Mutating a nanobody against phosphoglycerate mutase

The target was phosphoglycerate mutase from Pseudomonadota: MTQTHIILVRHGEAASLWSEHHDPGLSADGIAQADRVSKTFGGKFLSYKLCSSPKSRAIETMKPIALEQAKEFIIQDIFSEIPSHDIQSEHKQEWLQNIFQLPLEELPESVKVWRQDLIQWLESCADNAIITTHFMVINALVSYLTKQNTIAYFYPGYASRTEIWLKGGSLIKLKLGDDKKTVINL

The starting nanobody, numbered sequentially rather than by an antibody scheme: QVQLVESGGGLVQAGGSLTLSCVASGRIRITFMVGWFRQAPGKEREFVAAIDWVRDTTNYADSVKGRFTISRDDAKNTVYLQMNSLKPEETAVYYCAASTDYGPVGEPESYDYWGQGTQVTVSS

Folding the sequences together gives this model.
Amino acid sequence: MTQTHIILVRHGEAASLWSEHHDPGLSADGIAQADRVSKTFGGKFLSYKLCSSPKSRAIETMKPIALEQAKEFIIQDIFSEIPSHDIQSEHKQEWLQNIFQLPLEELPESVKVWRQDLIQWLESCADNAIITTHFMVINALVSYLTKQNTIAYFYPGYASRTEIWLKGGSLIKLKLGDDKKTVINL
Amino acid sequence: QVQLVESGGGLVQAGGSLTLSCVASGRIRITFMVGWFRQAPGKEREFVAAIDWVRDTTNYADSVKGRFTISRDDAKNTVYLQMNSLKPEETAVYYCAASTDYGPVGEPESYDYWGQGTQVTVSS
């Protein structure tokens, strides 16, 4: 069984503009962050699949990576951030802090389903990949692979790289991205 | 920042026993692995034993299997290395190491944090 290498890139800093779009792209700093991370991928990643969450901030983070690799990328819904659409905007951060504290068995049903779908994706994954995604997606996968009792475990920074190596579905290596407190976009 | 402090080293006669302790302190985040390495004068640092929390396993260098035991006391944030039937060639500085990344337990490069070391001297 060959190794599978998965690189999870958290999107760069999102713009904080007030707009009718509920899906802002990157801020100026976010664009710079995306550009910097894109330059950390050399030619050894040419065979890697490039994937992004459908959110603008993730797509905009992937674009300079795809340009550096001279490749197209695939948008996949599975890499979307933790579902919070039923939570009022002014309560989302408080809700998320509560989610951080809950044991896995006490998570809301929608979050449990979302997490199980990610685990199922991970267990079937056979391709080396670079994936632009979100704070809670990275945490859910790392938490699962390292057998933690909670869904969130560390604070991956904007445009950080978290790297997972699997062999036969088993974790053989993990390098966590920069642990840096940021705003978490829901 | 994680700080690791080893203790329990000293002088022991061949065939004797020692227990080394490694106490972790500071800003301890997730630690996936803790290991013991040793370095004799003029030699490279070599793997002795490790605990792998992800696999829930213990691992030993072939030269120490059956004589050394690594264990942990979670309440005290302490990892122990029980060394029995010590041989003169096991004279070395023993280092505790820990990692917030995960990787091959026998590779020094897998570990982010290192203690200052404790001297073990085994006399014939």

Nothing was measured in a lab, so every structure and effect described here is a computed prediction.

Step 1. D101S changed a CDR3 aspartate that lay against target K175 and hydrogen-bonded to the backbone of target L176. Carrying D101S, the binder was predicted to attach far less firmly, and the starting design remained the template. No reliable pose emerged. Serine is shorter and uncharged, so it may have been unable to reach that backbone or complement the lysine.

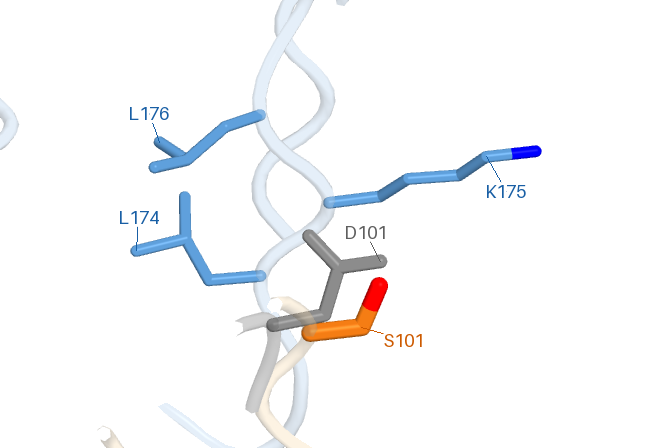
D101S beside target L174, K175 and L176, with the old side chain gray, the new one orange and target residues blue. Dashes in these pictures mark polar contacts in a single prediction; some don't hold up in repeat predictions, and the text doesn't count them.

Step 2. R29K+V54T altered a CDR1 arginine salt-bridged to target D179 and a CDR2 valine that touched target T146 and made a backbone hydrogen bond with K147. The pair was expected to lower affinity sharply and was dropped. The variant could not be placed with confidence, leaving it unclear which of these conservative-looking mutations mattered.

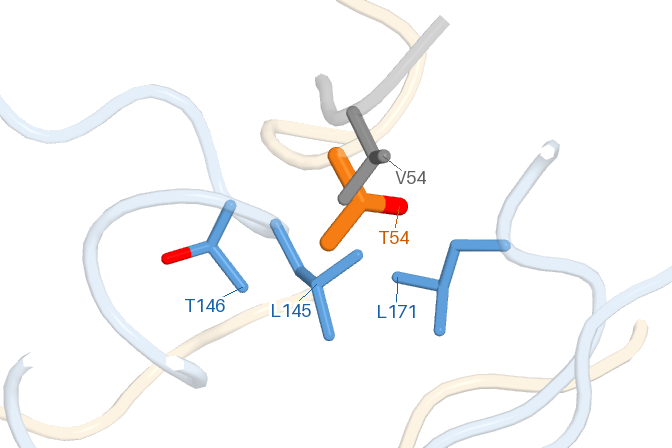
V54T near target L145, T146 and L171.

Step 3. I30R+W53L replaced a CDR1 isoleucine resting on target Y153 and a CDR2 tryptophan with no lasting target contact. What the pair produced was tighter predicted binding, and it became the template. R30 still lay against Y153, and added a backbone hydrogen bond with it and a hydrogen bond to target Q148. Those polar contacts offer a plausible reason, although neither mutation was tested alone.

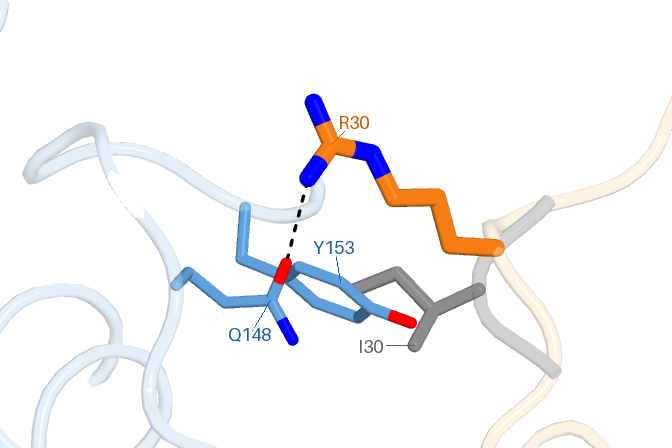
I30R with target Q148 and Y153.

Step 4. Y102F+P104T changed two CDR3 residues. Y102 lay against target L171, I172 and L174 and shared a backbone-to-backbone hydrogen bond with L174, while P104 grazed I172. This binder was predicted to bind far less avidly than the template and was discarded. It had no trustworthy pose. Losing the tyrosine hydroxyl or the proline's restraint on the loop could each have contributed.

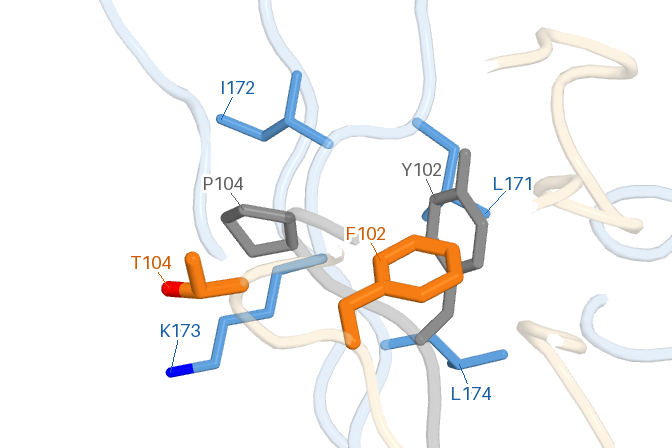
Y102F+P104T alongside target L171, I172, K173 and L174.

Step 5. T31P+T100L replaced two threonines with only faint contacts, T31 in CDR1 with target Y153 and T100 in CDR3 with target L176. The variant was computed to bind more avidly than the template and took its place. P31 made no steady contact, and L100 still only brushed L176. Binder R29 moved against Y153, while R30 lost its packing there and its hydrogen bond to target Q148. These contacts do not readily explain the gain.

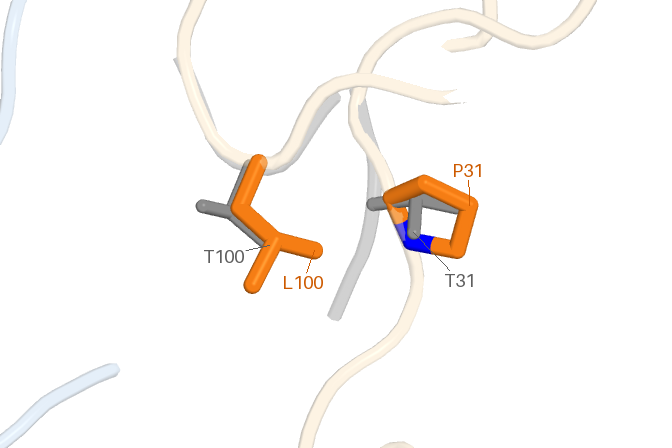
T31P+T100L, with no target residue near enough to be drawn.

Step 6. V54Y+G103M enlarged the CDR2 valine touching target T146 and a CDR3 glycine that skimmed target I172 and K173. Following these mutations, modelled binding was far weaker, so the template stood. No dependable pose was found. Either large side chain might have crowded the interface, or the loop may have needed glycine's flexibility.

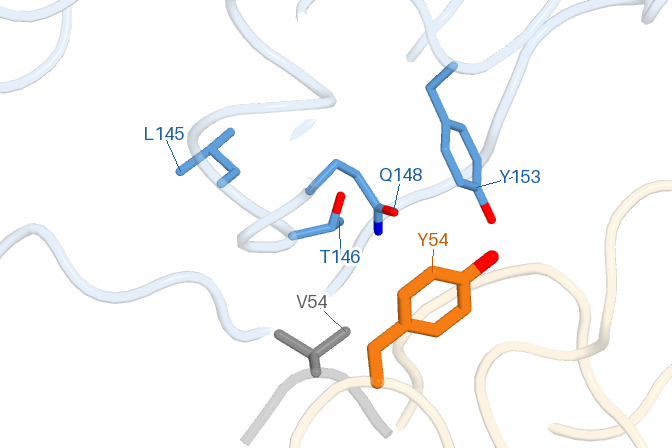
V54Y laid onto the earlier design's pose, near target L145, T146, Q148 and Y153.

Step 7. F32A removed a CDR1 ring that contacted target T146, Y153, L174 and L176. Carrying F32A, the binder was predicted to attach more firmly, and this became the template. A32 only grazed T146 and Y153, and the pose shifted. Binder R27 now lay against target Y155, V54 met target L171, and R30 made a backbone hydrogen bond with target Q148 instead of Y153. Binder R29 lost its contact with Y153 and its salt bridge to target D179. Despite its many contacts, the ring may have kept the nanobody from settling into a better position.

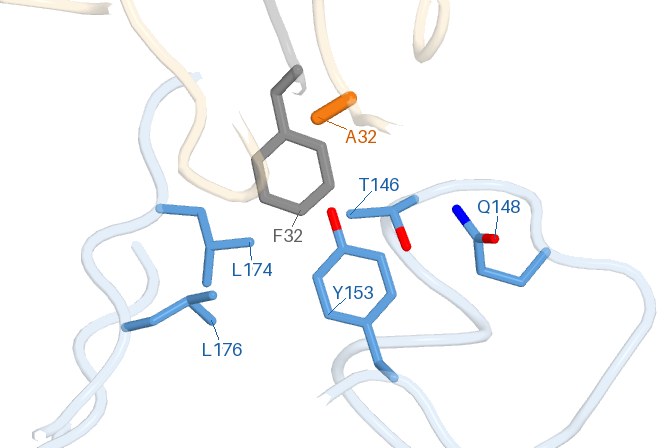
F32A among target T146, Q148, Y153, L174 and L176.

Step 8. I28E put an acid in place of a CDR1 isoleucine that lightly touched target Y153 and F154. It was expected to lower affinity greatly and was not kept. E28 found no stable partner, while binder R29 returned to Y153. A negative charge may suit this aromatic patch poorly, though such light contacts hardly account for the size of the loss.

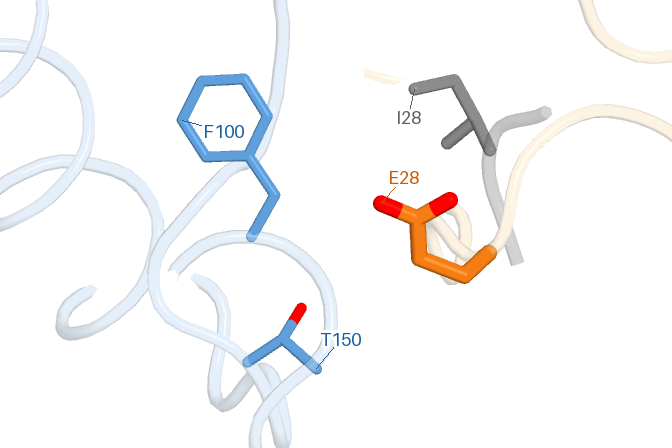
I28E with target F100 and T150, the old binder laid onto the new pose.

Step 9. R55K+L100V changed a CDR2 arginine hydrogen-bonded to the backbone of target L171, and the CDR3 leucine that now contacted target Y153 and L176 and made a backbone hydrogen bond with Y153. The result was much weaker predicted binding, leaving the template unchanged. V100 kept the leucine's contacts, but K55 merely brushed L171. Binder R27 also lost a salt bridge to target D179, while R29 gained contact with Y153. Lysine's failure to reproduce arginine's hydrogen bond is a reasonable suspect, but it was not isolated.

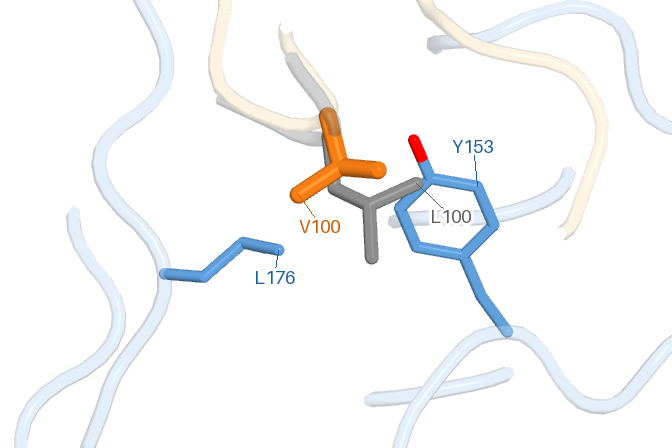
L100V next to target Y153 and L176.

Step 10. R30Y+A32L replaced the arginine with the backbone hydrogen bond to target Q148 and the alanine skimming target T146 and Y153. This binder was predicted to bind far less avidly than the template and was set aside. L32 pressed against T146 and Y153, Y30 scarcely reached Y153, and the pose moved. Binder R29 met Y153, but R27 left target Y155, V54 left target L171, and L100 lost its backbone hydrogen bond. That partial reversal of step 7 fits the idea that bulk at 32 displaces the binder, although R30Y may share the blame.

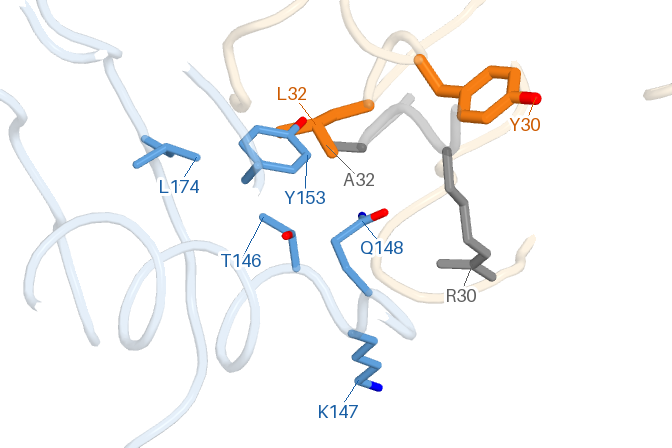
R30Y+A32L with target T146, K147, Q148, Y153 and L174.

Step 11. I28N placed a neutral amide where isoleucine grazed target Y153 and F154. The variant was computed to bind less avidly than the template and was dropped. N28 held no steady contact, binder L100 came away from target L176, and R29 settled on Y153. The loss was smaller than with glutamate, suggesting that charge had added to the cost of removing isoleucine.

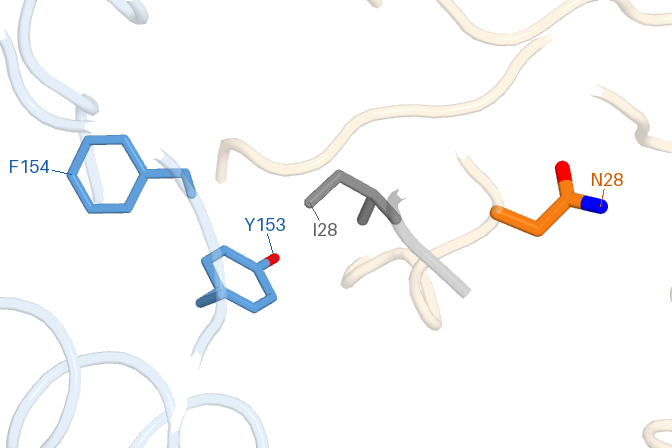
I28N beside target Y153 and F154.

Step 12. I28V+L53F+L100T changed that same isoleucine, a CDR2 leucine just reaching target K147, and the CDR3 leucine lying on target Y153 and L176. Following these mutations, modelled binding was far weaker, and none was retained. V28 had no lasting contact, and F53 remained marginal. T100 kept its interactions with Y153 but not L176, and binder R27 slipped off target Y155. Reduced hydrophobic surface at 100 may have hurt, but the three effects cannot be separated.

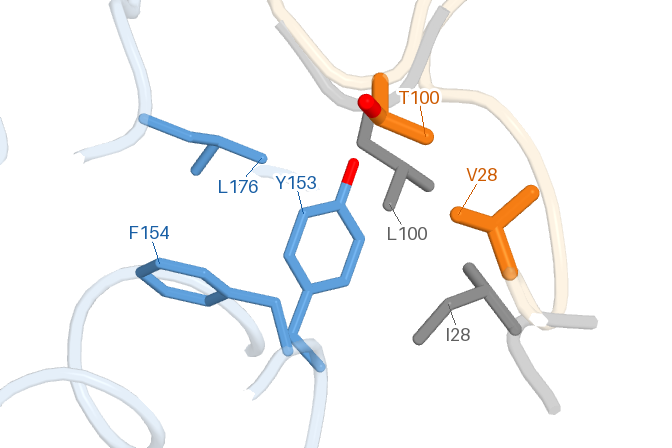
I28V+L100T near target Y153, F154 and L176.

Step 13. Y102L replaced the tyrosine lying along target L171, I172, K173 and L174. It was expected to lower affinity, so tyrosine stayed. L102 touched the same residues and kept the backbone pairing with L174, while binder V54 gained a backbone hydrogen bond with target K147. The contacts alone do not explain the loss, though a broad, flat tyrosine may cover this strand better than a branched side chain.

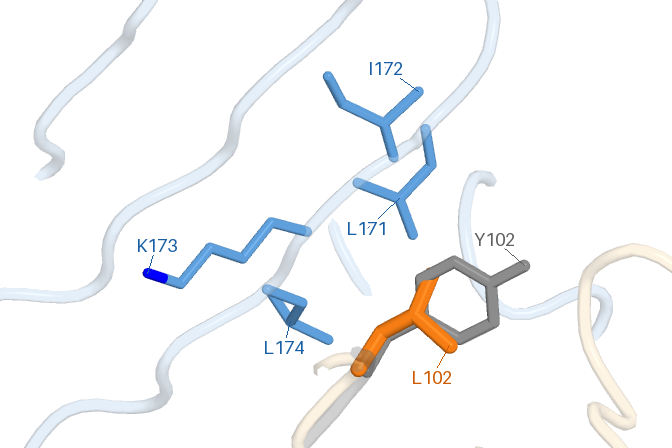
Y102L along target L171, I172, K173 and L174.

Step 14. R55F+Y102V exchanged the arginine bonded to the backbone of target L171 and the tyrosine covering target L171 through L174. Carrying both, the binder was predicted to attach far less firmly, and the template was retained. No reliable pose resulted. Phenylalanine's side chain cannot donate arginine's hydrogen bond, and valine offers even less surface than leucine, so both may have weakened the hold on this strand.

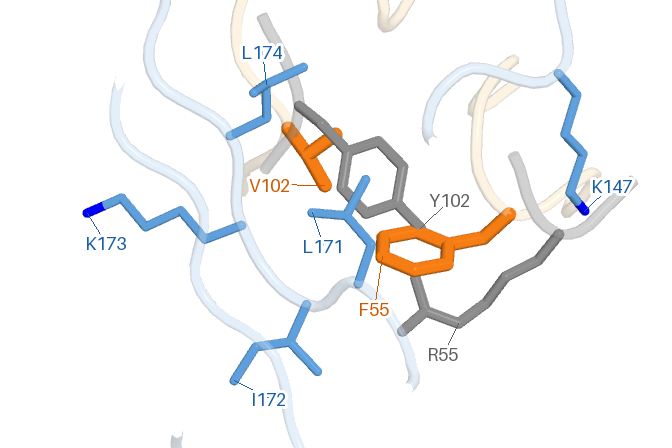
R55F+Y102V with target K147, L171, I172, K173 and L174.

Step 15. I28T+D101E+G106D altered the isoleucine near target Y153 and F154 and two CDR3 residues. D101 touched target L174 and K175, formed a salt bridge with K175 and hydrogen-bonded to the L176 backbone, whereas G106 had no steady contact. What the trio produced was tighter predicted binding, making it the template. E101 lay against K175 and L176 and kept the hydrogen bond, though not the salt bridge. T28 and D106 made no lasting contact, and binder L100 lost its packing against L176. Glutamate's extra reach may have helped, but no single mutation can be credited. Isoleucine at 28 was evidently dispensable in this combination.

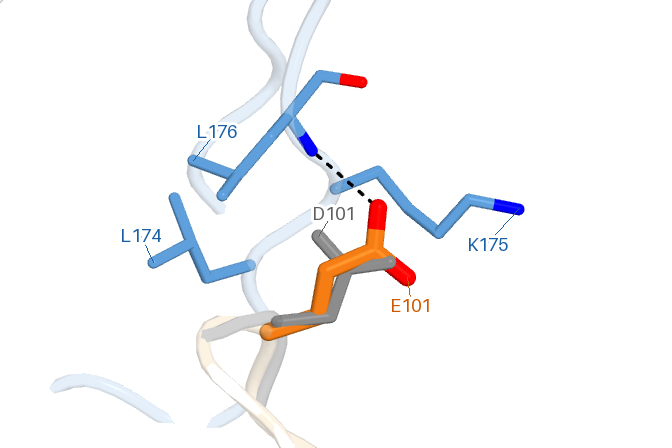
D101E beside target L174, K175 and L176.

Step 16. R27N+V54Q+Y102L changed all three loops. R27 rested on target Y155 and formed a salt bridge with D179, V54 touched target L171, and Y102 covered target L171 through L174. This binder was predicted to bind far less avidly than the template and was rejected. Its placement was too uncertain to read contacts from. Y102L alone had cost less, so the mutations at 27, 54 or both probably added to the damage.

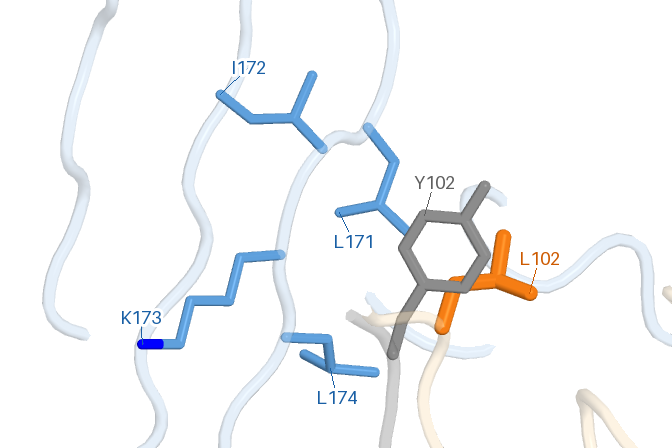
Y102L laid onto the earlier design's pose, with target L171, I172, K173 and L174.

The best design came from step 15, carried I28T+I30R+T31P+F32A+W53L+T100L+D101E+G106D, and was predicted to bind far more strongly than the start: QVQLVESGGGLVQAGGSLTLSCVASGRTRRPAMVGWFRQAPGKEREFVAAIDLVRDTTNYADSVKGRFTISRDDAKNTVYLQMNSLKPEETAVYYCAASLEYGPVDEPESYDYWGQGTQVTVSS

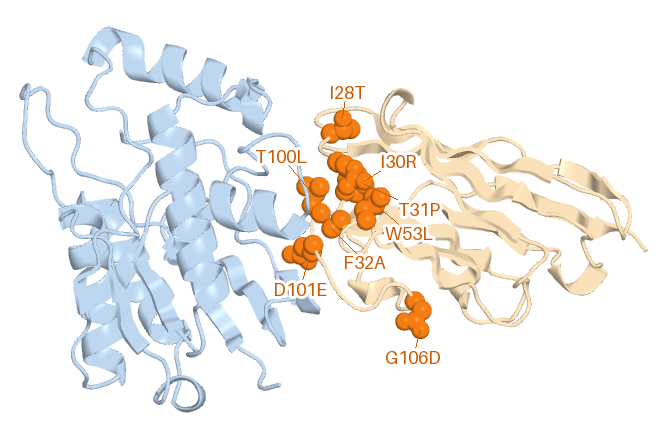
The whole final complex, with the target pale blue, the binder pale orange and side chains that differ from the start as orange spheres.

For this target, the predictions favored a binder that held the segment from L171 to L176 through both packing and hydrogen bonds to its backbone. On the binder, that meant tyrosine at 102 along the strand, an acid at 101 reaching the L176 backbone, and arginine at 55 with a compact valine at 54 beside L171. Binder L100 and R29 covered target Y153, R30 made a backbone hydrogen bond with target Q148, and R27 supplied a long, positive side chain for target Y155 and D179. A small residue at 32 appeared to permit this arrangement.

The predictions argued against bulk at binder position 32, serine at 101, leucine at 102, and glutamate or asparagine at 28, each on the evidence of a single mutation. Replacing R27, R29, V54 or R55, or shortening L100, also went with large predicted losses, but only alongside other mutations, so those warnings are less certain.